# Minibinder substitutions against flagellar protein FlhE

Target, bacterial FlhE: MVMAAAVLLGAFGAVPSVQAGSAAVMMSVESVTIRERGEWYTRKLAIGPAVRDSGLMAPERTRIGAIHWRYHLPSAPGEWQVMLCQASHCALLDARRGKLTLPETILATAPFSLRVYRNGRGVLAPAAQLEDIQLVLEVESLG

Starting binder: MKKKYVLKVKEYDLGGKEPTYVHYIVVPPNSDNFKKSFEKLKKDFLESGKKLGLRYEFSEEVKQ

Folding the sequences together gives this model.
Amino acid sequence: MVMAAAVLLGAFGAVPSVQAGSAAVMMSVESVTIRERGEWYTRKLAIGPAVRDSGLMAPERTRIGAIHWRYHLPSAPGEWQVMLCQASHCALLDARRGKLTLPETILATAPFSLRVYRNGRGVLAPAAQLEDIQLVLEVESLG
Amino acid sequence: MKKKYVLKVKEYDLGGKEPTYVHYIVVPPNSDNFKKSFEKLKKDFLESGKKLGLRYEFSEEVKQ
Repeated sequence: MVMAAAVLLGAFGAVPSVQAGSAAVMMSVESVTIRERGEWYTRKLAIGPAVRDSGLMAPERTRIGAIHWRYHLPSAPGEWQVMLCQASHCALLDARRGKLTLPETILATAPFSLRVYRNGRGVLAPAAQLEDIQLVLEVESLG
Repeated sequence: MKKKYVLKVKEYDLGGKEPTYVHYIVVPPNSDNFKKSFEKLKKDFLESGKKLGLRYEFSEEVKQ
């Protein structure tokens, strides 16, 4: 007498396509205030969230192949050091624009930071800003 | 044959005749997202340029 229709058929017929692919994602980075010479200032980079917010790829399944950067610092030839660090490995960004190619093993969830240093000692008056920081991330899904 | 899609981004100072920098941004060919990504990226550069006093020109290339 009781007719119980199985309603489970639809659940197996809808599989979201896992998008194997590549993209380029821009992110902005909050400025860094440099108040003293001889001190490293560090800004953590929210690369994973930027990839996630793009809506294109899940960062935990996403490899970063390259990072393009641009930034601004007041003119002081030879006095600034800017580094892009992944964990303990840092690359010097000795121009205000450039591209860094990364090893194939680096995921978008990896810890990245930007570090800046003004040579010398003592208070920098007025304080300087590392600003207008923009990154473009070349990313690829692992499938 | 693997193709690469390249967005060439020429950056100029306002009123400049020559680019001060050229970004070559690469997306490997197995991505249906590349067009969406490139269109958003162009928009982001143009918005950034308004804030920074920079002018941008774009071209797309396919490399093999």

All structures were computed, as was each verdict on whether a substitution strengthened, weakened or maintained binding; nothing was measured.

## The second strand and the helix face

Trial 1 gave the binder leucine in place of Ile25, on its second strand, and proline in place of Leu54, on its third. Predicted affinity fell sharply. Ile25 had rested against target His68 and Val136, but the variant docked differently, with Leu25 only grazing target Gln81, Met83 and Leu92. Either the altered side-chain shape or proline's disruption of a strand could have been responsible.

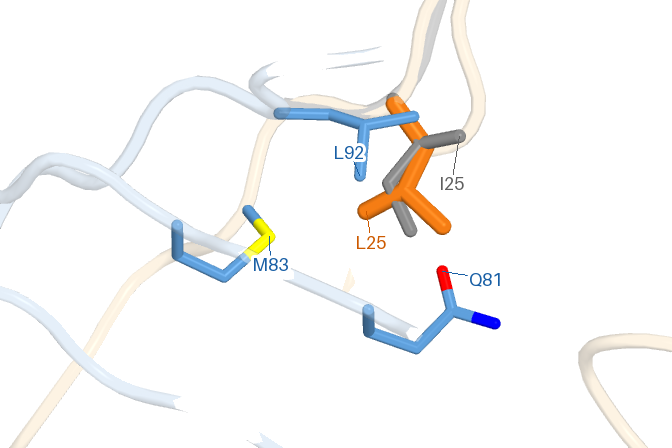
Leucine (orange) in place of binder Ile25 (gray), with the old binder overlaid on the new pose and target Gln81, Met83 and Leu92 in blue. In every panel, a dashed line is a polar contact in that particular model; only those that persist from model to model count as bonds in the text.

In trial 2, threonine in place of Ser37 on the binder's helix made it far less likely to bind, by the model. The serine had sat against target Ala23 and hydrogen-bonded to the backbone of target Ala24, whereas the variant could not be placed reliably. Threonine retains a hydroxyl, so its extra methyl may have crowded this close approach or strained the helix.

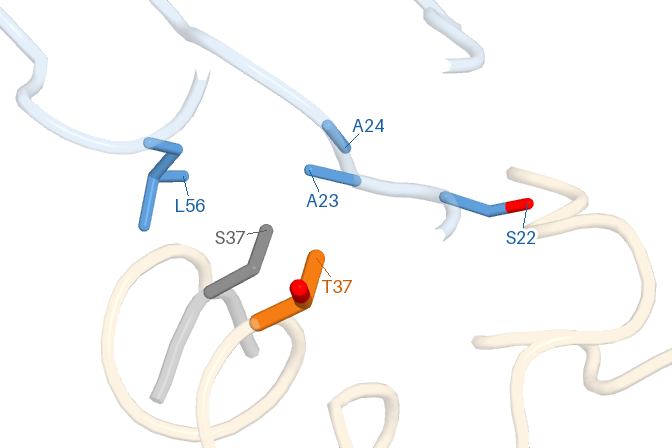
Threonine in place of binder Ser37, with target Ser22, Ala23, Ala24 and Leu56.

Trial 3 put tyrosine in place of binder Ile25 and was strongly disfavored by the calculation. No dependable binding arrangement emerged. The space beside target His68 and Val136 probably suited a compact aliphatic group better than a long aromatic one.

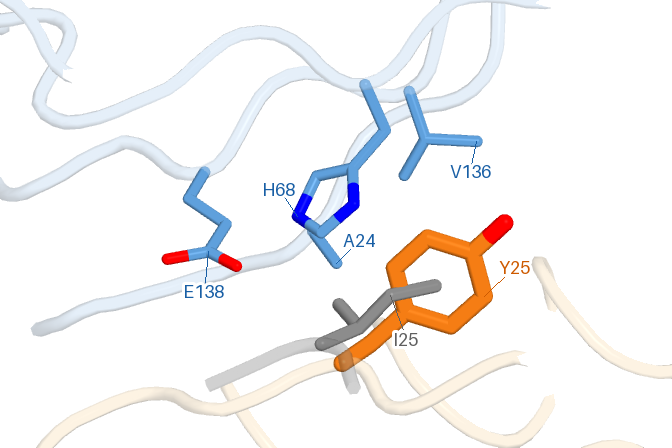
Tyrosine in place of binder Ile25, with target Ala24, His68, Val136 and Glu138.

Trial 4 combined serine in place of Pro29, in a binder loop, with tyrosine in place of Phe45, on the helix. Predicted binding improved, and this variant became the parent, the design on which further substitutions were made. Neither residue at 29 contacted the target consistently, and Tyr45 covered target Met26 and Val136 as phenylalanine had. Elsewhere, binder Tyr21 gained a hydrogen bond to the backbone of target Gly98, and binder His23 met target His68. The second strand may have seated better, though neither substitution could be credited alone.

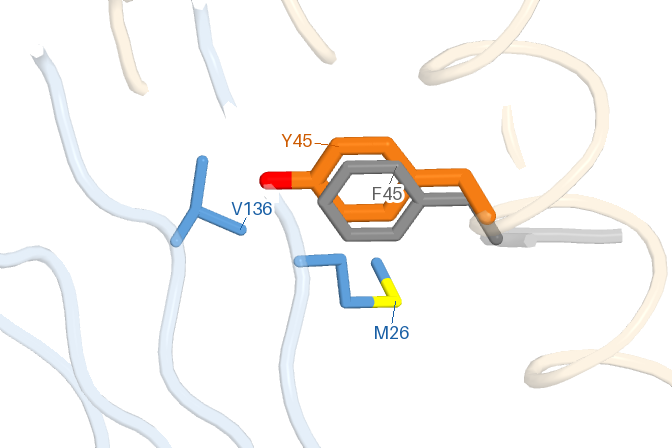
Tyrosine in place of binder Phe45, with target Met26 and Val136.

Trial 5 introduced arginine in place of both binder Ile25 and the loop residue Asn30. The result was a much poorer predicted binder, with no trustworthy placement. Asn30 had touched target Gly21 and hydrogen-bonded to target Ser22 and Glu140. Putting a charge against target Val136, where Ile25 had been, was a plausible cost, but the two effects were not separated.

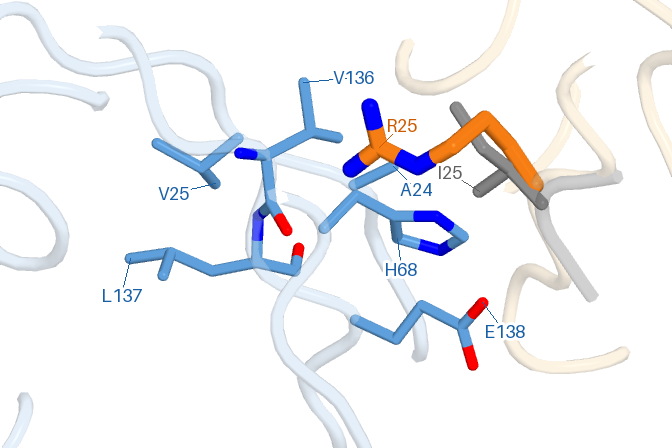
Arginine in place of binder Ile25, overlaid on the earlier pose, with target residues including His68, Val136 and Glu138.

Trial 6 placed two substitutions on the binder's helix, alanine in place of Ser48 and glutamate in place of Leu52. Predicted binding was greatly reduced. Ser48 had hydrogen-bonded to target Gln134, and Leu52 had leaned on target Asp132. The binder shifted, bringing Ala48 against target Tyr117, leaving Glu52 without a lasting partner and breaking contacts along the second strand. Loss of the hydroxyl and repulsion from target Asp132 were both possible causes.

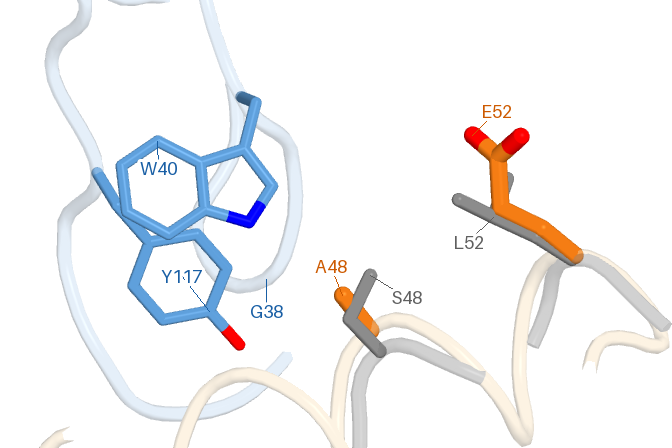
Alanine and glutamate in place of binder Ser48 and Leu52, with the old binder overlaid on the new pose near target Gly38, Trp40 and Tyr117.

## The start of the helix and the sheet near target Arg97

Trial 7 put leucine in place of Asn33, at the start of the binder's helix. Predicted affinity rose, and the substitution was carried forward. Asparagine had only brushed target Ser22 and Leu56, while leucine nestled among target Gly21, Ala23, Leu56 and Met57. Covering this largely nonpolar patch probably explained the gain.

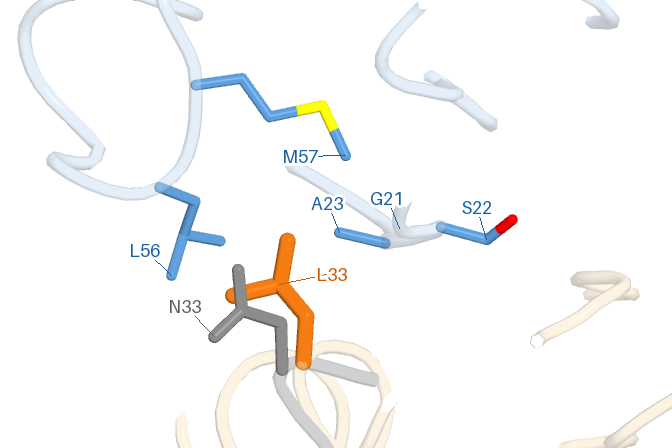
Leucine in place of binder Asn33, with target Gly21, Ser22, Ala23, Leu56 and Met57.

In trial 8, glutamate in place of Tyr21 on the binder's second strand was disfavored by the calculation. Both side chains lay against target Arg97, and the glutamate formed no salt bridge despite its complementary charge. A broad ring may have offered the arginine a better surface.

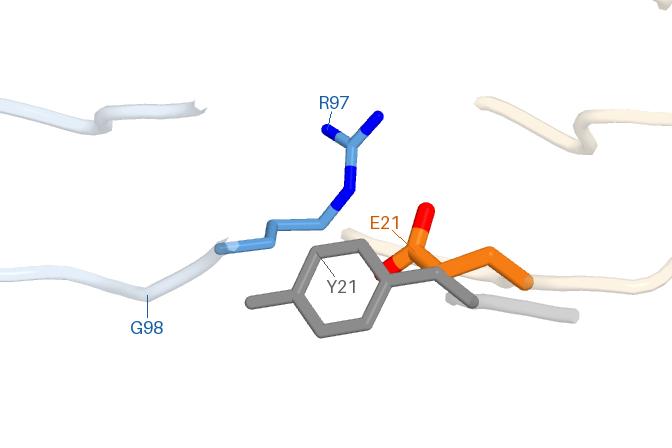
Glutamate in place of binder Tyr21, with target Arg97 and Gly98.

Trial 9 tested lysine in place of binder Leu54, and predicted affinity fell steeply. Leucine had made only glancing contact with target Arg70 and Arg97; with lysine, the binder docked differently and this position had no regular partner. So slight a contact did not readily explain the loss. Repulsion from the arginines or a disturbance of the binder's own fold might have contributed.

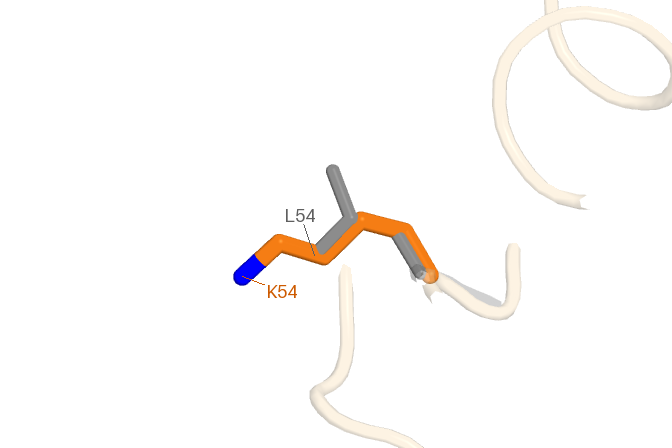
Lysine in place of binder Leu54, with the old binder overlaid on the new pose and no target residue near enough to draw.

Trial 10 paired aspartate in place of Ser31, in the binder loop, with tryptophan in place of Phe38, on the helix. Predicted binding was reduced. Position 31 still skimmed target Ala20, Gly21 and Ser22, while Trp38 lost phenylalanine's light touch on target Ala24. A hydrogen bond to target Ser22 passed from binder Pro28 to Ser29, and binder His23 reached target Arg97. These mixed changes did not identify a cause.

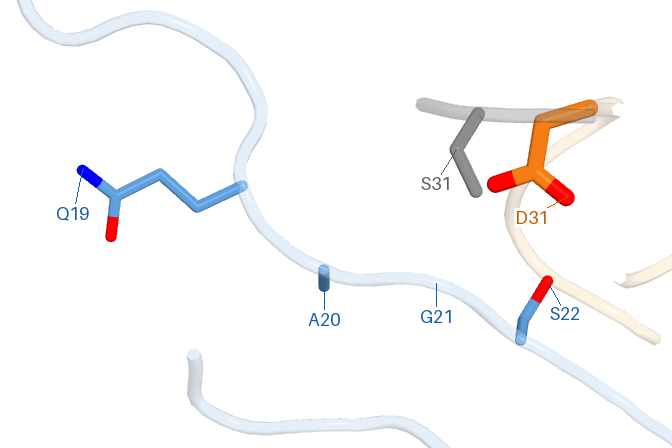
Aspartate in place of binder Ser31, with target Gln19, Ala20, Gly21 and Ser22.

In trial 11, alanine in place of Phe34 on the helix made the binder more likely to bind, by the model, and this variant became the parent. The backbone hydrogen bond from position 34 to the backbone of target Ser22 remained. Binder Val27 now reached target Glu138 and binder Phe38 settled onto target Ala24, although binder Lys2 lost its salt bridge to target Glu140. Removing the bulky ring may have let neighboring side chains fit more closely.

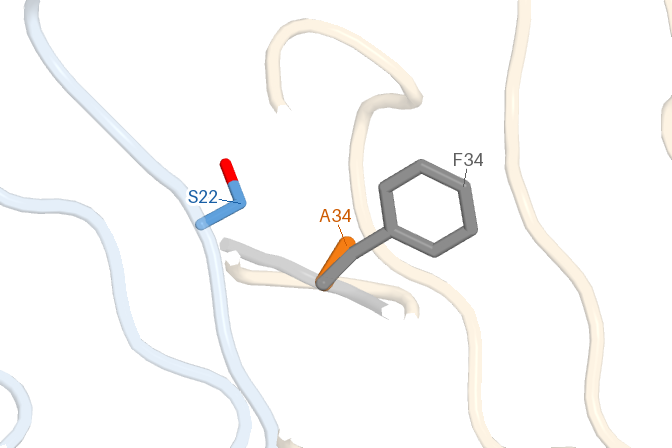
Alanine in place of binder Phe34, with target Ser22.

## The strand, loop and helix around target Ser22

Trial 12 changed the binder's second strand, with histidine in place of Ile25 and tryptophan in place of Val27. The calculation heavily disfavored the pair and gave no reliable complex. Val27 had fitted against target Ser22, Ala23 and Glu138, and Ile25 against target His68 and Val136. Rings probably fitted poorly where these compact, strand-favoring residues had been, though either substitution could have dominated.

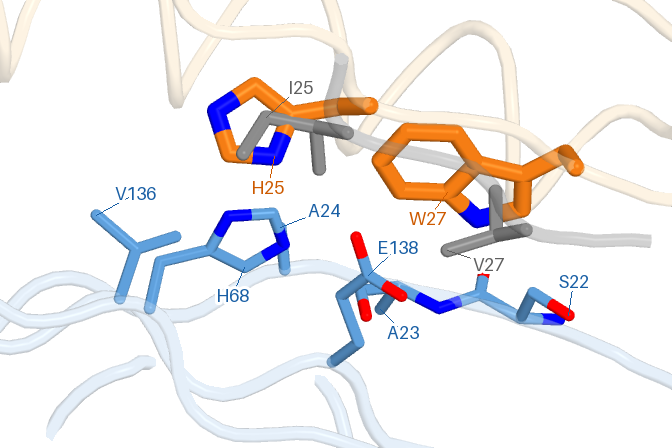
Histidine and tryptophan in place of binder Ile25 and Val27, with target Ser22, Ala23, Ala24, His68, Val136 and Glu138.

Trial 13 put asparagine back in place of binder Leu33. Predicted binding was essentially unchanged, and the parent kept leucine. Asparagine gave up contact with target Gly21 and Met57 but lay against target Leu56 and hydrogen-bonded to its backbone. That bond may have compensated, suggesting that leucine's advantage in trial 7 depended on its surroundings, which now included binder Ala34.

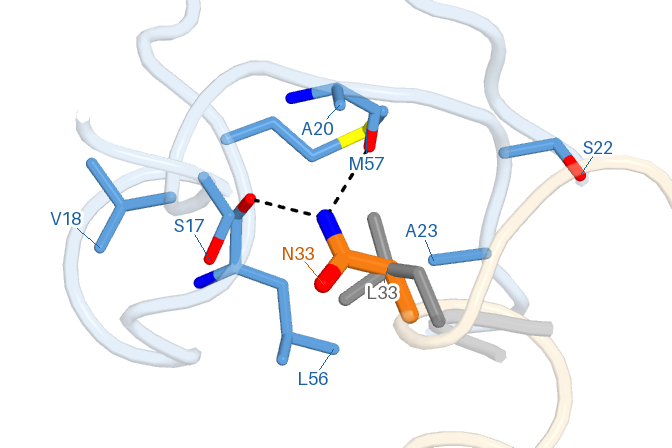
Asparagine in place of binder Leu33, with target residues including Ser22, Ala23, Leu56 and Met57.

In trial 14, leucine in place of binder Asn30 left predicted affinity about level and was not retained. In this parent, Asn30 only grazed target Ala20, Gly21, Ser22 and Glu140, and leucine found no consistent partner. Binder Ser29 gained hydrogen bonding to target Ser22 while binder Val27 lost touch with target Glu138, perhaps an even exchange.

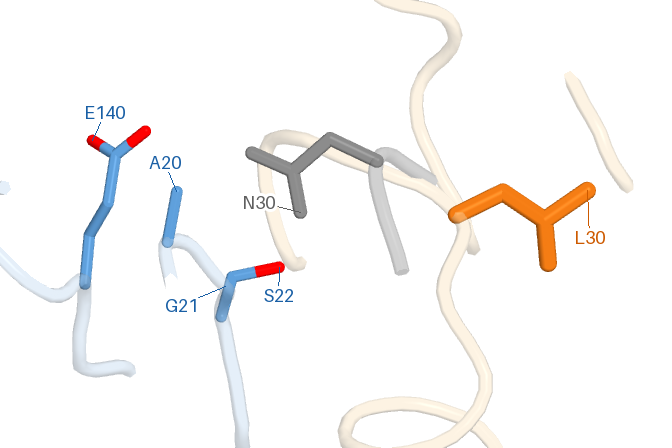
Leucine in place of binder Asn30, with target Ala20, Gly21, Ser22 and Glu140.

## The first strand and the helix

Trial 15 put tryptophan in place of Glu11 on the binder's first strand, yielding a far poorer predicted binder. Glutamate had formed a salt bridge with target Arg97. Tryptophan lay against target Arg70 and Arg97, but this broader contact apparently could not replace the charge pairing.

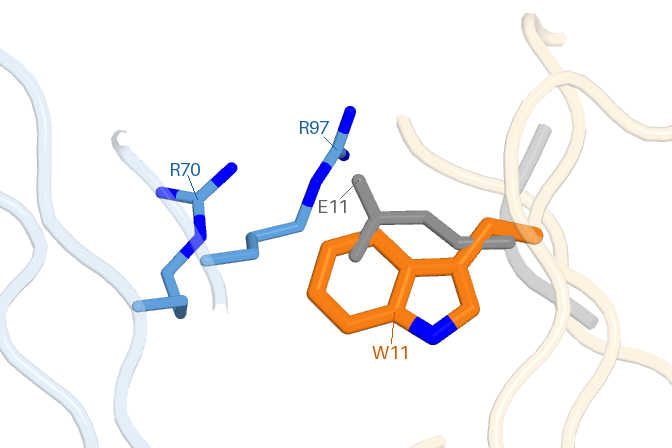
Tryptophan in place of binder Glu11, with target Arg70 and Arg97.

Trial 16 tested glutamate in place of Asp44 on the binder's helix. Predicted binding stayed about the same, so the parent kept aspartate. Both acids rested on target Met26, suggesting room for the extra methylene. Binder Val27 again lost contact with target Glu138, while binder Pro28 met target Glu140 and binder Ser29 hydrogen-bonded to target Ser22.

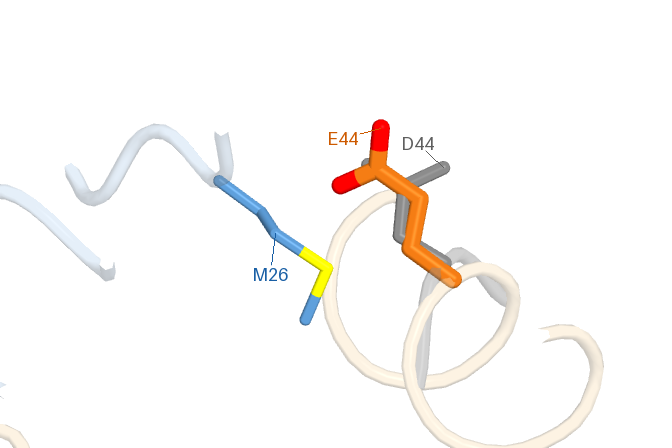
Glutamate in place of binder Asp44, with target Met26.

Trial 17 combined glutamine in place of binder Glu11 with aspartate in place of binder Leu33. Predicted affinity dropped greatly, and the binder's position was uncertain. Glutamine removed the charge that had paired with target Arg97, and aspartate put a charge where leucine had met target Leu56 and Met57. Either could have been costly, and trial 15 supported a role for the lost salt bridge.

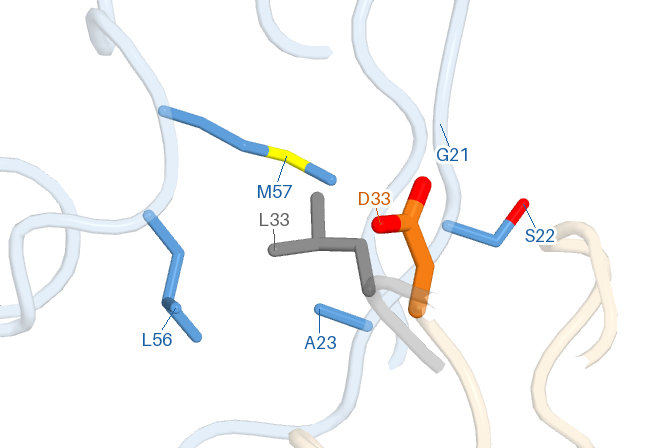
Aspartate in place of binder Leu33, overlaid on the earlier pose, with target Gly21, Ser22, Ala23, Leu56 and Met57.

In trial 18, asparagine in place of Phe38 made the binder much less likely to bind, by the model. The ring's contact with target Ala24 disappeared, binder Val27 drew away from target Ser22 and Glu138, and binder Ala34 lost its backbone bond to target Ser22. Phenylalanine appeared to brace the surrounding interface in a way that a small polar residue could not.

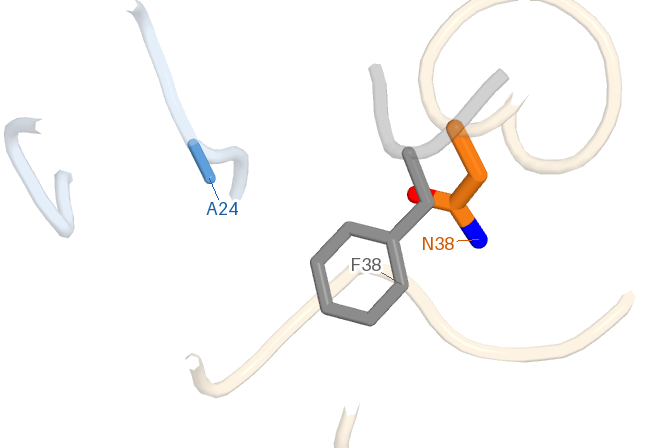
Asparagine in place of binder Phe38, with target Ala24.

## The whole interface

The best design came from trial 11 and was a far better predicted binder than the start, with a confidently modelled interface. It carried serine in place of Pro29, leucine in place of Asn33, alanine in place of Phe34 and tyrosine in place of Phe45.

Final binder: MKKKYVLKVKEYDLGGKEPTYVHYIVVPSNSDLAKKSFEKLKKDYLESGKKLGLRYEFSEEVKQ

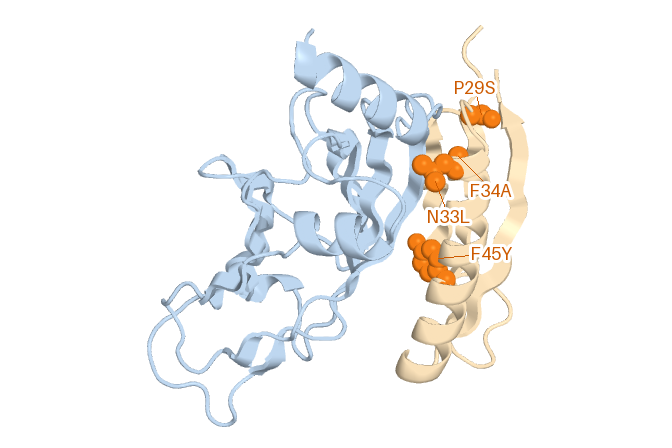
The final complex, with the target pale blue, the binder pale orange and side chains that differ from the start as orange spheres.

On the binder's sheet, the predictions favored an acid at 11 and an aromatic ring at 21, both facing target Arg97. They also favored compact, branched Ile25 and Val27, flanking the backbone hydrogen bond from Val26 to target Glu138.

On the helix, they favored a small residue at 34, with serine at 37 and phenylalanine at 38 beside target Ala24. Binder Leu41 and Tyr45 covered the hydrophobic target Met26 and Val136, while binder Ser48 and Leu52 met target Gln134 and Asp132. There was latitude for leucine or asparagine at binder positions 30 and 33, and for either acid at 44.

The calculations argued against bulky or charged residues at binder position 25, threonine at 37, a small polar residue at 38, lysine at 54, alanine at 48 together with glutamate at 52, and removal of the charge at 11.